User: The target is a bacterial NADPH-dependent FMN reductase-like domain-containing protein.

Target sequence: MKALILDGSLEGDSLTPVAIQGMASALAGRAADAELVKLRELAIAPCAGCFGCWTRTPGECVFVDASRDVLRSYVASDIVVYVTPVTFGGYSSQLKKMLDRFIPVLDPRFIVLGSEVHHRLRYCRYPKTIGLGTLPSPDPDAERLFLNLVARNGLNVHQTVEAGVIVGVTNPASARSFADRLLDRAEVTV

Starting minibinder: MLTQVEFFRKLNAMSQEELIELAREVGVSEEEIEVAFELRDNYPSDAVNHYLQHFIMMKKGYL

Structure prediction before any mutation:
């Protein structure tokens, strides 16, 4: 089983690295081979909104940068974990930038899912999506918005997803315990 | 007011020529329309219309 951890931490983040350590340990305990990608260390341009990934280079962005290898790892993985500090309920700028570059994994055609219009899928399978946010102190409104945001991203690949926000994380063992509960809810088993 | 799905189905009932006329009416540029036709090279025939519908739905506030 292969997992991809997208590390959306920013410079000087003391919480998200601890959450990542806990998640990596929890995945290892389930015989998952985890790849960690520190997004802030990669040269990834923002999405230009051009849709050339559908019209000119189907399945790949027209711009060649580090996002190409991240997408290849994503498609090859069984699990993807979005790990990010939560700012006003949203993703970090580093994570958001990479997620916007995921358009190539979708089909330009539509399909109706329940009461909504979504894109069809390019591939026959996608990694299970899991969200893990970090906050320095309790913020129920920010947590609720983050959980909803991850759920909306999961719908883009026709998934119901699991997400959680860990508060005030300073201890890798407590981060591991939180990650284990999140993985259990997501039905990630050996 | 139509739901997103009701509006999408309304657009699906239109001919391609009708969709192009509606796209122009709501302010979709000729360049965006030309890009939609480039999809014919790599996708099934409904991709052109769905791509036009994407921009119409954006202009109408359904996306």

All structures and outcomes here come from computational prediction, with no binding measured.

What happens with Tyr43→Asp, Asp46→Ser and Phe55→Asn in the binder?

Advisor: Computed binding goes down sharply. In the starting design, loop residue Tyr43 hydrogen-bonds to the target's Trp54 backbone and Arg122, and rests against Trp54 and Pro108. In binder helix 4, Asp46 meets target Arg109 and Phe55 meets target Phe51. The mutant has no reliable placement. Losing two aromatic rings is a plausible cause, but the swaps cannot be judged separately.

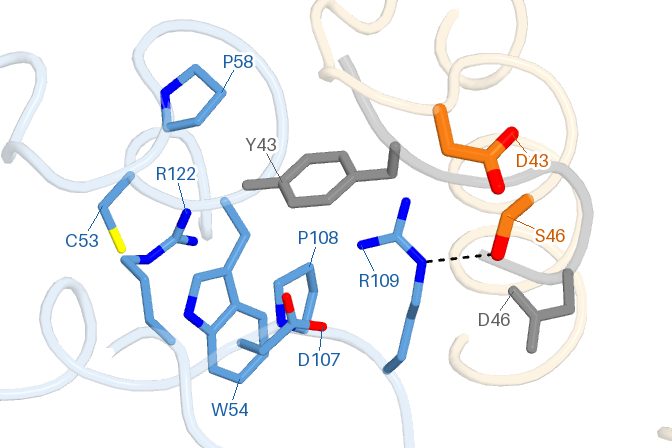
Tyr43→Asp and Asp46→Ser near target Trp54, Arg109 and Arg122, with old side chains gray, new ones orange and target residues blue. The close-ups each come from a single predicted structure, whose polar contacts are dashed; only those that persist from model to model count as bonds in the text.

User: What about Ala47→Thr?

Advisor: It is a poorer predicted binder than the start. Ala47, in helix 4, lies against target Arg109. Threonine branches close to the backbone and favors helices less, which may matter here, though the mutant's position is too uncertain to tell.

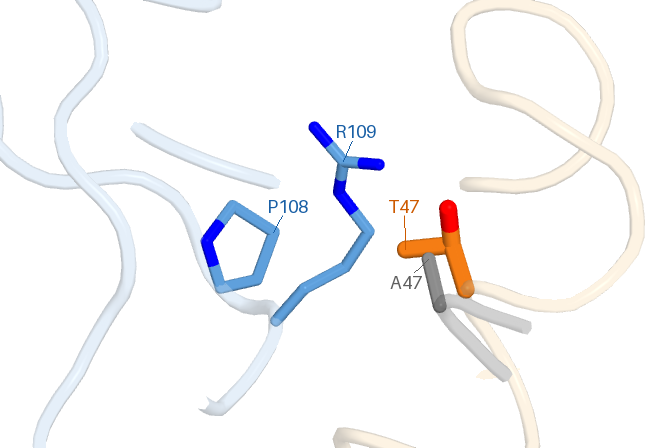
Ala47→Thr, overlaid on the earlier pose, beside target Pro108 and Arg109.

User: And Val35→Ala, Leu39→Ile and Tyr43→Ala together?

Advisor: The predicted effect is negative. In helix 3, Val35 touches target Thr55, while Leu39 touches target Trp54 and Thr55. No dependable complex emerges for the mutant. The alanines remove packing surface, and Ala43 cannot make tyrosine's side-chain hydrogen bonds, so several things could contribute.

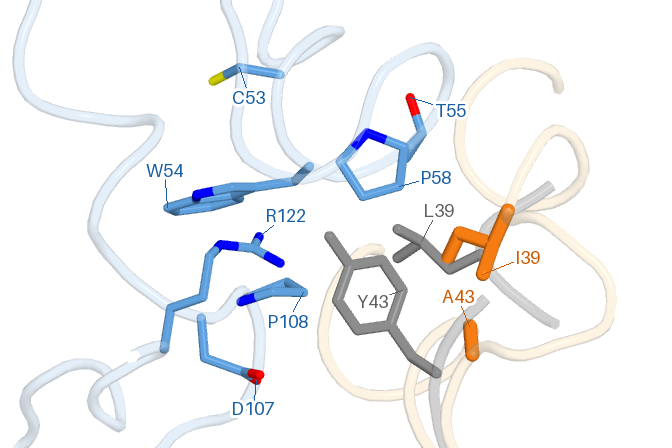
Tyr43→Ala and Leu39→Ile near target Trp54, Thr55 and Pro108.

User: How does Val5→Lys fare?

Advisor: Computed binding goes down. Val5, in helix 1, nestles against the target's Val112, Ser115 and Glu116. Lysine might seem a match for that glutamate, but the model cannot settle on a binding arrangement. A compact nonpolar side chain probably fits better.

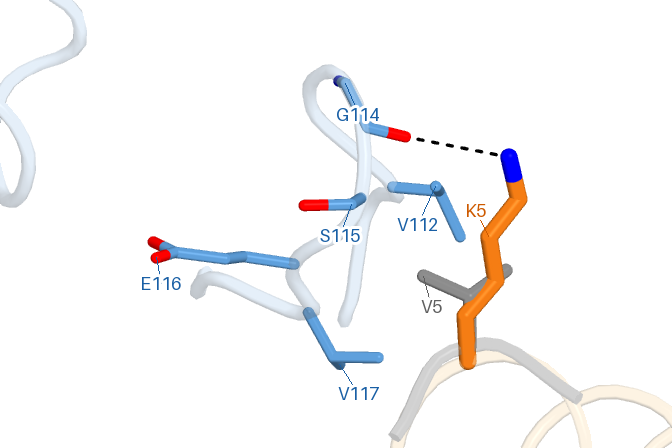
Val5→Lys beside target Val112, Ser115 and Glu116.

User: What does Tyr51→Arg do?

Advisor: Predicted binding is about unchanged, so the starting design stays. Tyr51, in helix 4, contacts target Phe51 and Trp54, and arginine keeps only Trp54. Meanwhile, binder Val35 shifts from target Thr55 to Phe51, binder Glu38 reaches Thr55, and binder Leu39 reaches Pro108. These adjustments may offset the missing ring.

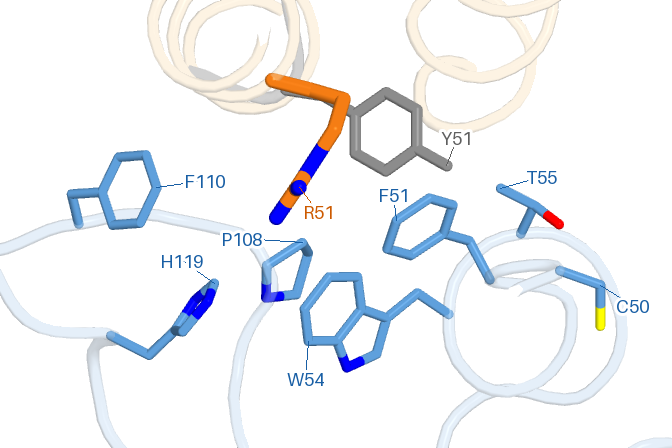
Tyr51→Arg near target Phe51 and Trp54.

User: What about Val35→Asp?

Advisor: This is a predicted gain, and the mutant becomes the best design so far. Valine leaned on target Thr55, whereas aspartate forms a salt bridge with target Arg56. Binder Leu39 also picks up target Pro108. Pairing opposite charges likely helps this part of helix 3.

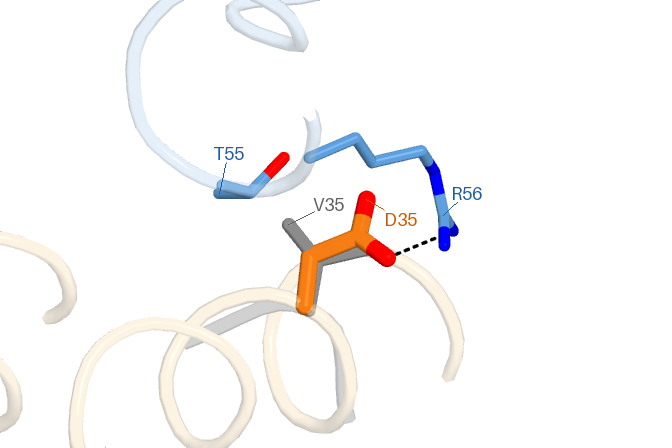
Val35→Asp beside target Thr55 and Arg56.

User: On that design, what do Ala13→Lys, Asp35→Val and Ser45→Asp do?

Advisor: They bring a large predicted loss. Restoring valine trades the salt bridge to target Arg56 for the old Thr55 contact, and binder Asp46 loses target Arg109. Positions 13 in helix 1 and 45 in helix 4 have no lasting target contact before or after. The missing bridge probably matters, but the other swaps may contribute indirectly.

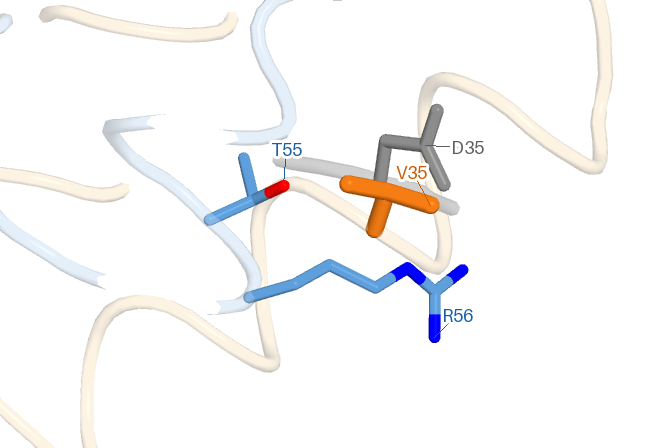
Asp35→Val beside target Thr55 and Arg56.

User: And Gln4→Ile, Tyr43→Ala and Leu63→Trp?

Advisor: The mutant is a much poorer predicted binder, with no trustworthy pose. Gln4, in helix 1, hydrogen-bonds to the backbone of target Val117. Tyr43 bonds to target Trp54 and Arg122 and also lies against Asp107 and Pro108. Leu63, at the binder's tail, only grazes target Phe110. Removing hydrogen-bonding groups at two separate sites may explain the drop.

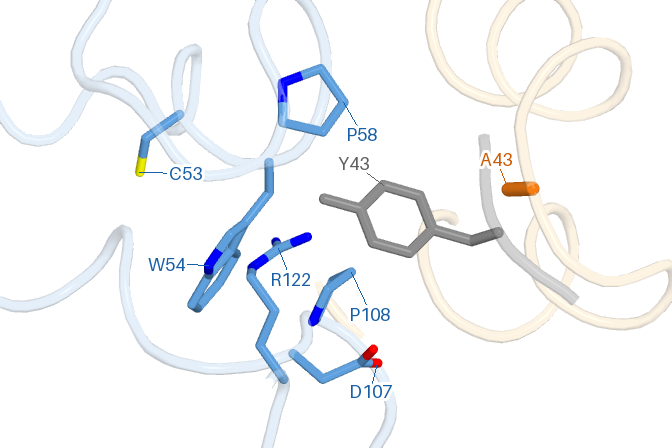
Tyr43→Ala among target Trp54, Asp107, Pro108 and Arg122.

User: What happens with Asp35→Gly, Pro44→Phe and His50→Ile?

Advisor: Computed binding goes down steeply, and the mutant's placement is uncertain. Glycine cannot form the bridge to target Arg56. Pro44 touches target Arg109 and probably stiffens the binder's loop. His50, in helix 4, contacts target Arg109 and Phe110 and hydrogen-bonds to the latter's backbone, which isoleucine's side chain cannot do. Any of these could be responsible.

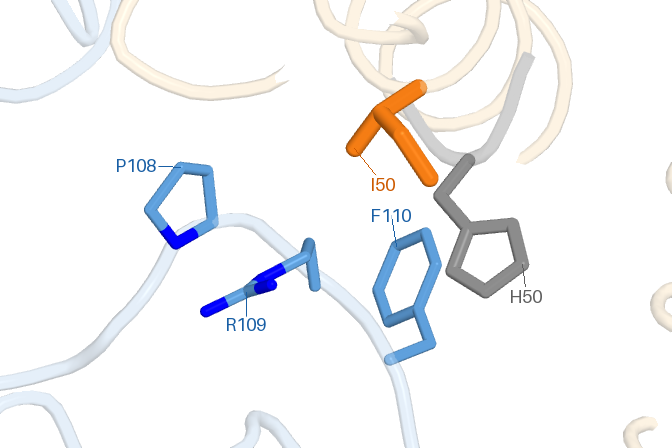
His50→Ile near target Arg109 and Phe110.

User: How about Tyr43→Leu, Gln53→Ser and Phe55→Val?

Advisor: The predicted effect is strongly negative. Leu43 retains only target Pro108 and makes neither of tyrosine's hydrogen bonds. Val55 no longer reaches target Phe51, while Ser53, in helix 4, just brushes target Phe110, as glutamine did. Binder Met57 gains Phe110, but Asp46 loses target Arg109. The smaller nonpolar side chains seem unable to stand in for the rings.

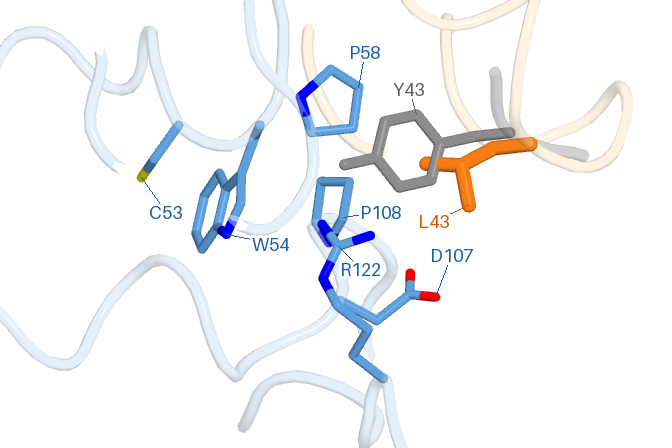
Tyr43→Leu near target Trp54, Pro108 and Arg122.

User: What does Gln53→Met do alone?

Advisor: It gives a better predicted binder, which takes over as the best design so far and retains Asp35. Glutamine only skimmed target Phe110, and methionine has no consistent target contact, so the contacts do not explain the gain. Methionine does suit helices, which might help.

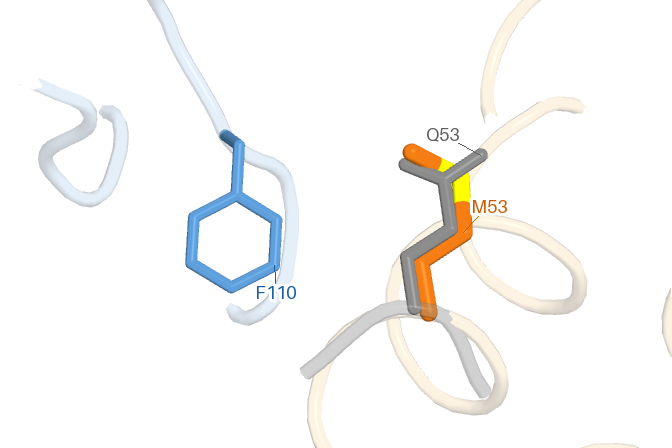
Gln53→Met near target Phe110.

User: And Arg24→Lys?

Advisor: The predicted effect is neutral, and the swap is not kept. Both side chains are positively charged, and neither engages the target from this spot in helix 2.

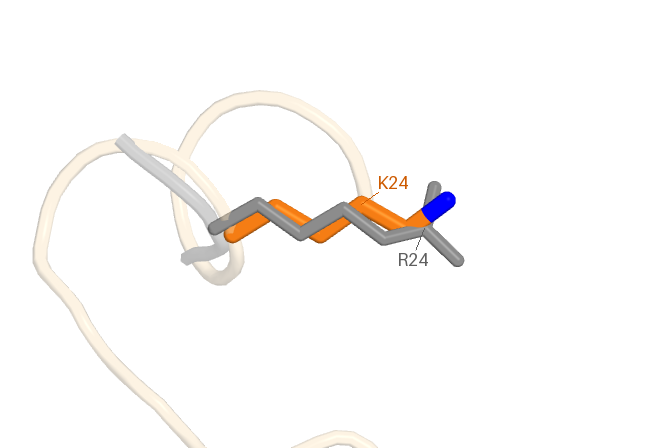
Arg24→Lys, with no target residue close enough to draw.

User: What about Ala13→Lys, Ala47→Thr and Tyr51→Leu?

Advisor: Together they give a predicted loss. Lys13 makes no stable target contact, and Thr47 still meets target Arg109. Leu51 keeps target Trp54 and Thr55 but exchanges Phe51 for Pro108. Binder His54 gains target Trp54 and a hydrogen bond to His119, and binder Met57 gains Phe110. However, binder Glu38 loses Thr55, and binder Leu39 loses Trp54 and Pro108. Thr47 is a suspect, since it was unfavorable alone, but its share here is unknown.

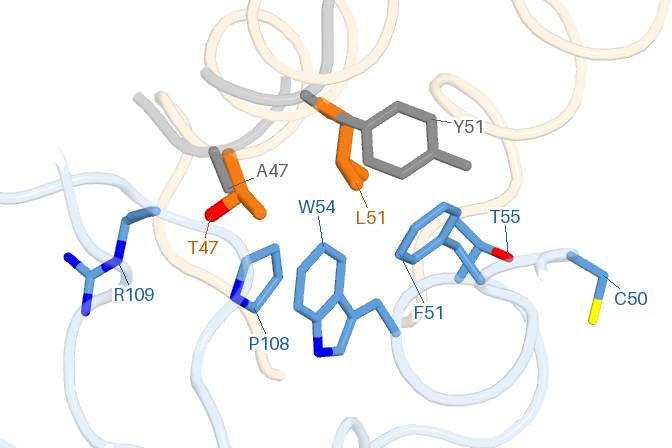
Tyr51→Leu and Ala47→Thr near target Phe51, Trp54 and Arg109.

User: How do Phe8→Tyr, Val26→Ala and Leu39→Thr fare?

Advisor: Computed binding goes up, and all three join Asp35 and Met53 in the best design so far. Tyr8, in helix 1, preserves phenylalanine's contacts with target Phe110, Val112 and Val117. Position 26, in helix 2, stays off the interface. Thr39 gives up target Trp54 and Pro108 and is left only brushing Thr55. Elsewhere, binder Met53 now meets target Phe110, and binder His54 gains target Trp54 and a hydrogen bond to His119. Helix 4 may be better seated, though no single swap can take the credit.

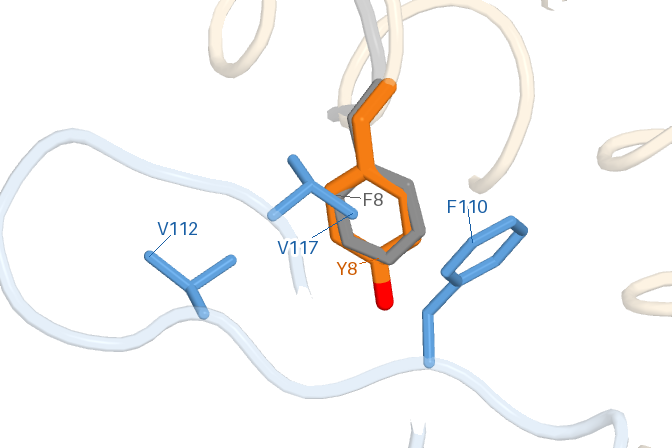
Phe8→Tyr against target Phe110, Val112 and Val117.

User: What happens with Gln4→Leu?

Advisor: The result is a large predicted loss. Leucine still touches target Val117 but cannot hydrogen-bond to its backbone. Binder Met53 also loses target Phe110, and binder His54 loses its bond to His119. Binder Val5 reaches Val117 and Asp46 turns its contact with target Arg109 into a salt bridge, yet these do not compensate. Glutamine's amide apparently helps hold the binder in register along the target strand.

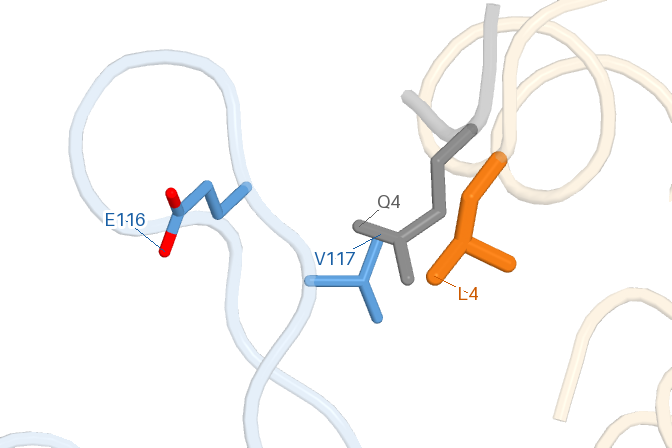
Gln4→Leu beside target Glu116 and Val117.

User: And Leu63→Ile?

Advisor: Computed binding stays about level, so leucine remains. In the best design so far, this tail residue rests on target Phe110, and the similarly sized, nonpolar isoleucine does the same.

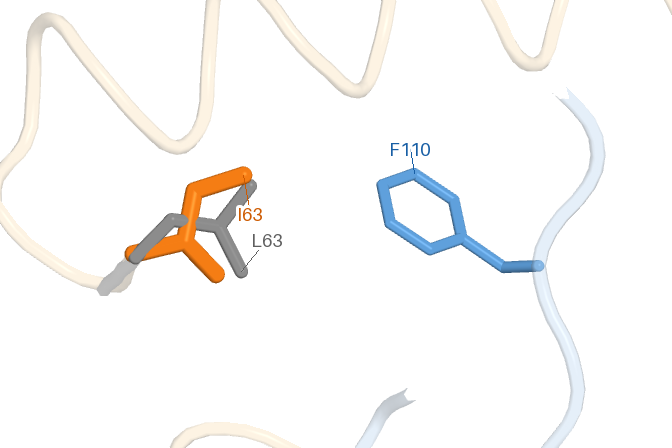
Leu63→Ile beside target Phe110.

User: What about Asn42→Leu, His50→Ile and His54→Glu?

Advisor: This mutant is a far poorer predicted binder and cannot be placed with confidence. Asn42, in helix 3, touches target Pro58. His50 bonds to the target's Phe110 backbone, while the binder's His54, also in helix 4, sits among target Phe51, Trp54, Phe110 and His119 and bonds to His119. Losing both rings and putting a negative charge among aromatics is probably costly, though the swaps are not separated.

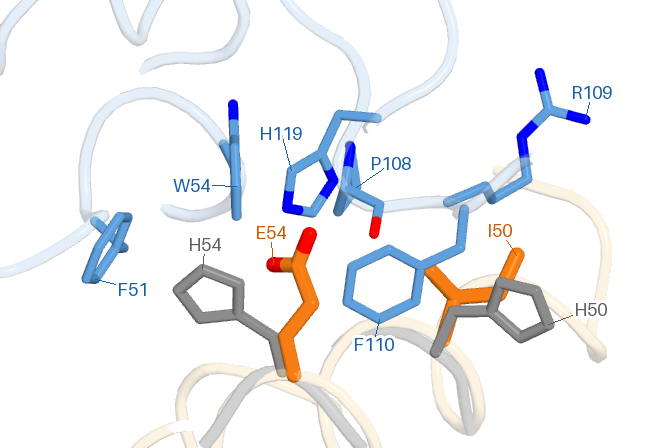
His54→Glu and His50→Ile, overlaid on the earlier pose, near target Phe51, Trp54, Phe110 and His119.

User: Which design is best overall?

Advisor: The one carrying Phe8→Tyr, Val26→Ala, Val35→Asp, Leu39→Thr and Gln53→Met. It is a much better predicted binder than the start, and its interface is modelled with confidence.

Final sequence: MLTQVEFYRKLNAMSQEELIELAREAGVSEEEIEDAFETRDNYPSDAVNHYLMHFIMMKKGYL

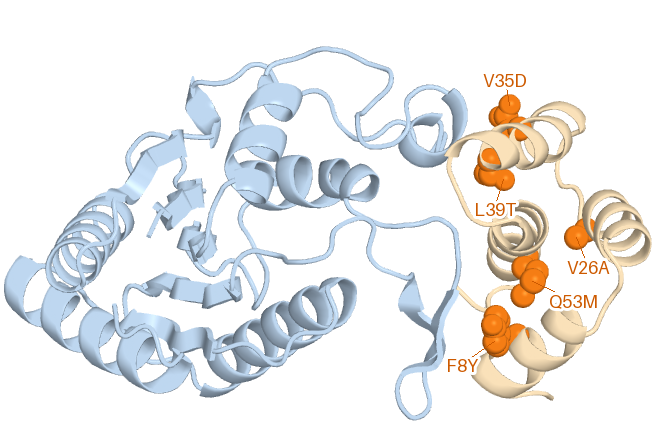
The final complex, with the target pale blue, the binder pale orange and side chains that differ from the start as orange spheres.

User: What does this target want from a binder?

Advisor: The predictions favor nonpolar cover for the target's aromatic residues, combined with hydrogen bonds to its backbone. Binder helix 1 needs the amide of Gln4 for target Val117, a compact nonpolar residue at 5, and an aromatic ring at 8 against target Phe110, Val112 and Val117.

In the binder's loop, Tyr43 links target Trp54 and Arg122. In helix 4, a small Ala47 faces target Arg109, His50 and His54 supply rings and hydrogen bonds around target Phe110 and His119, and Phe55 covers target Phe51. Every mutant replacing Tyr43, either histidine or Phe55 shows a predicted loss, though always alongside other swaps.

Asp35 and Met53 each give a predicted gain alone, but Asp35's bridge to target Arg56 is not among the final design's contacts, so it may be dispensable. The binder tolerates arginine at 51, lysine at 24 and isoleucine at 63. The predictions argue against leucine at 4, lysine at 5, threonine at 47, and stripping the rings from the binder's loop and helix 4.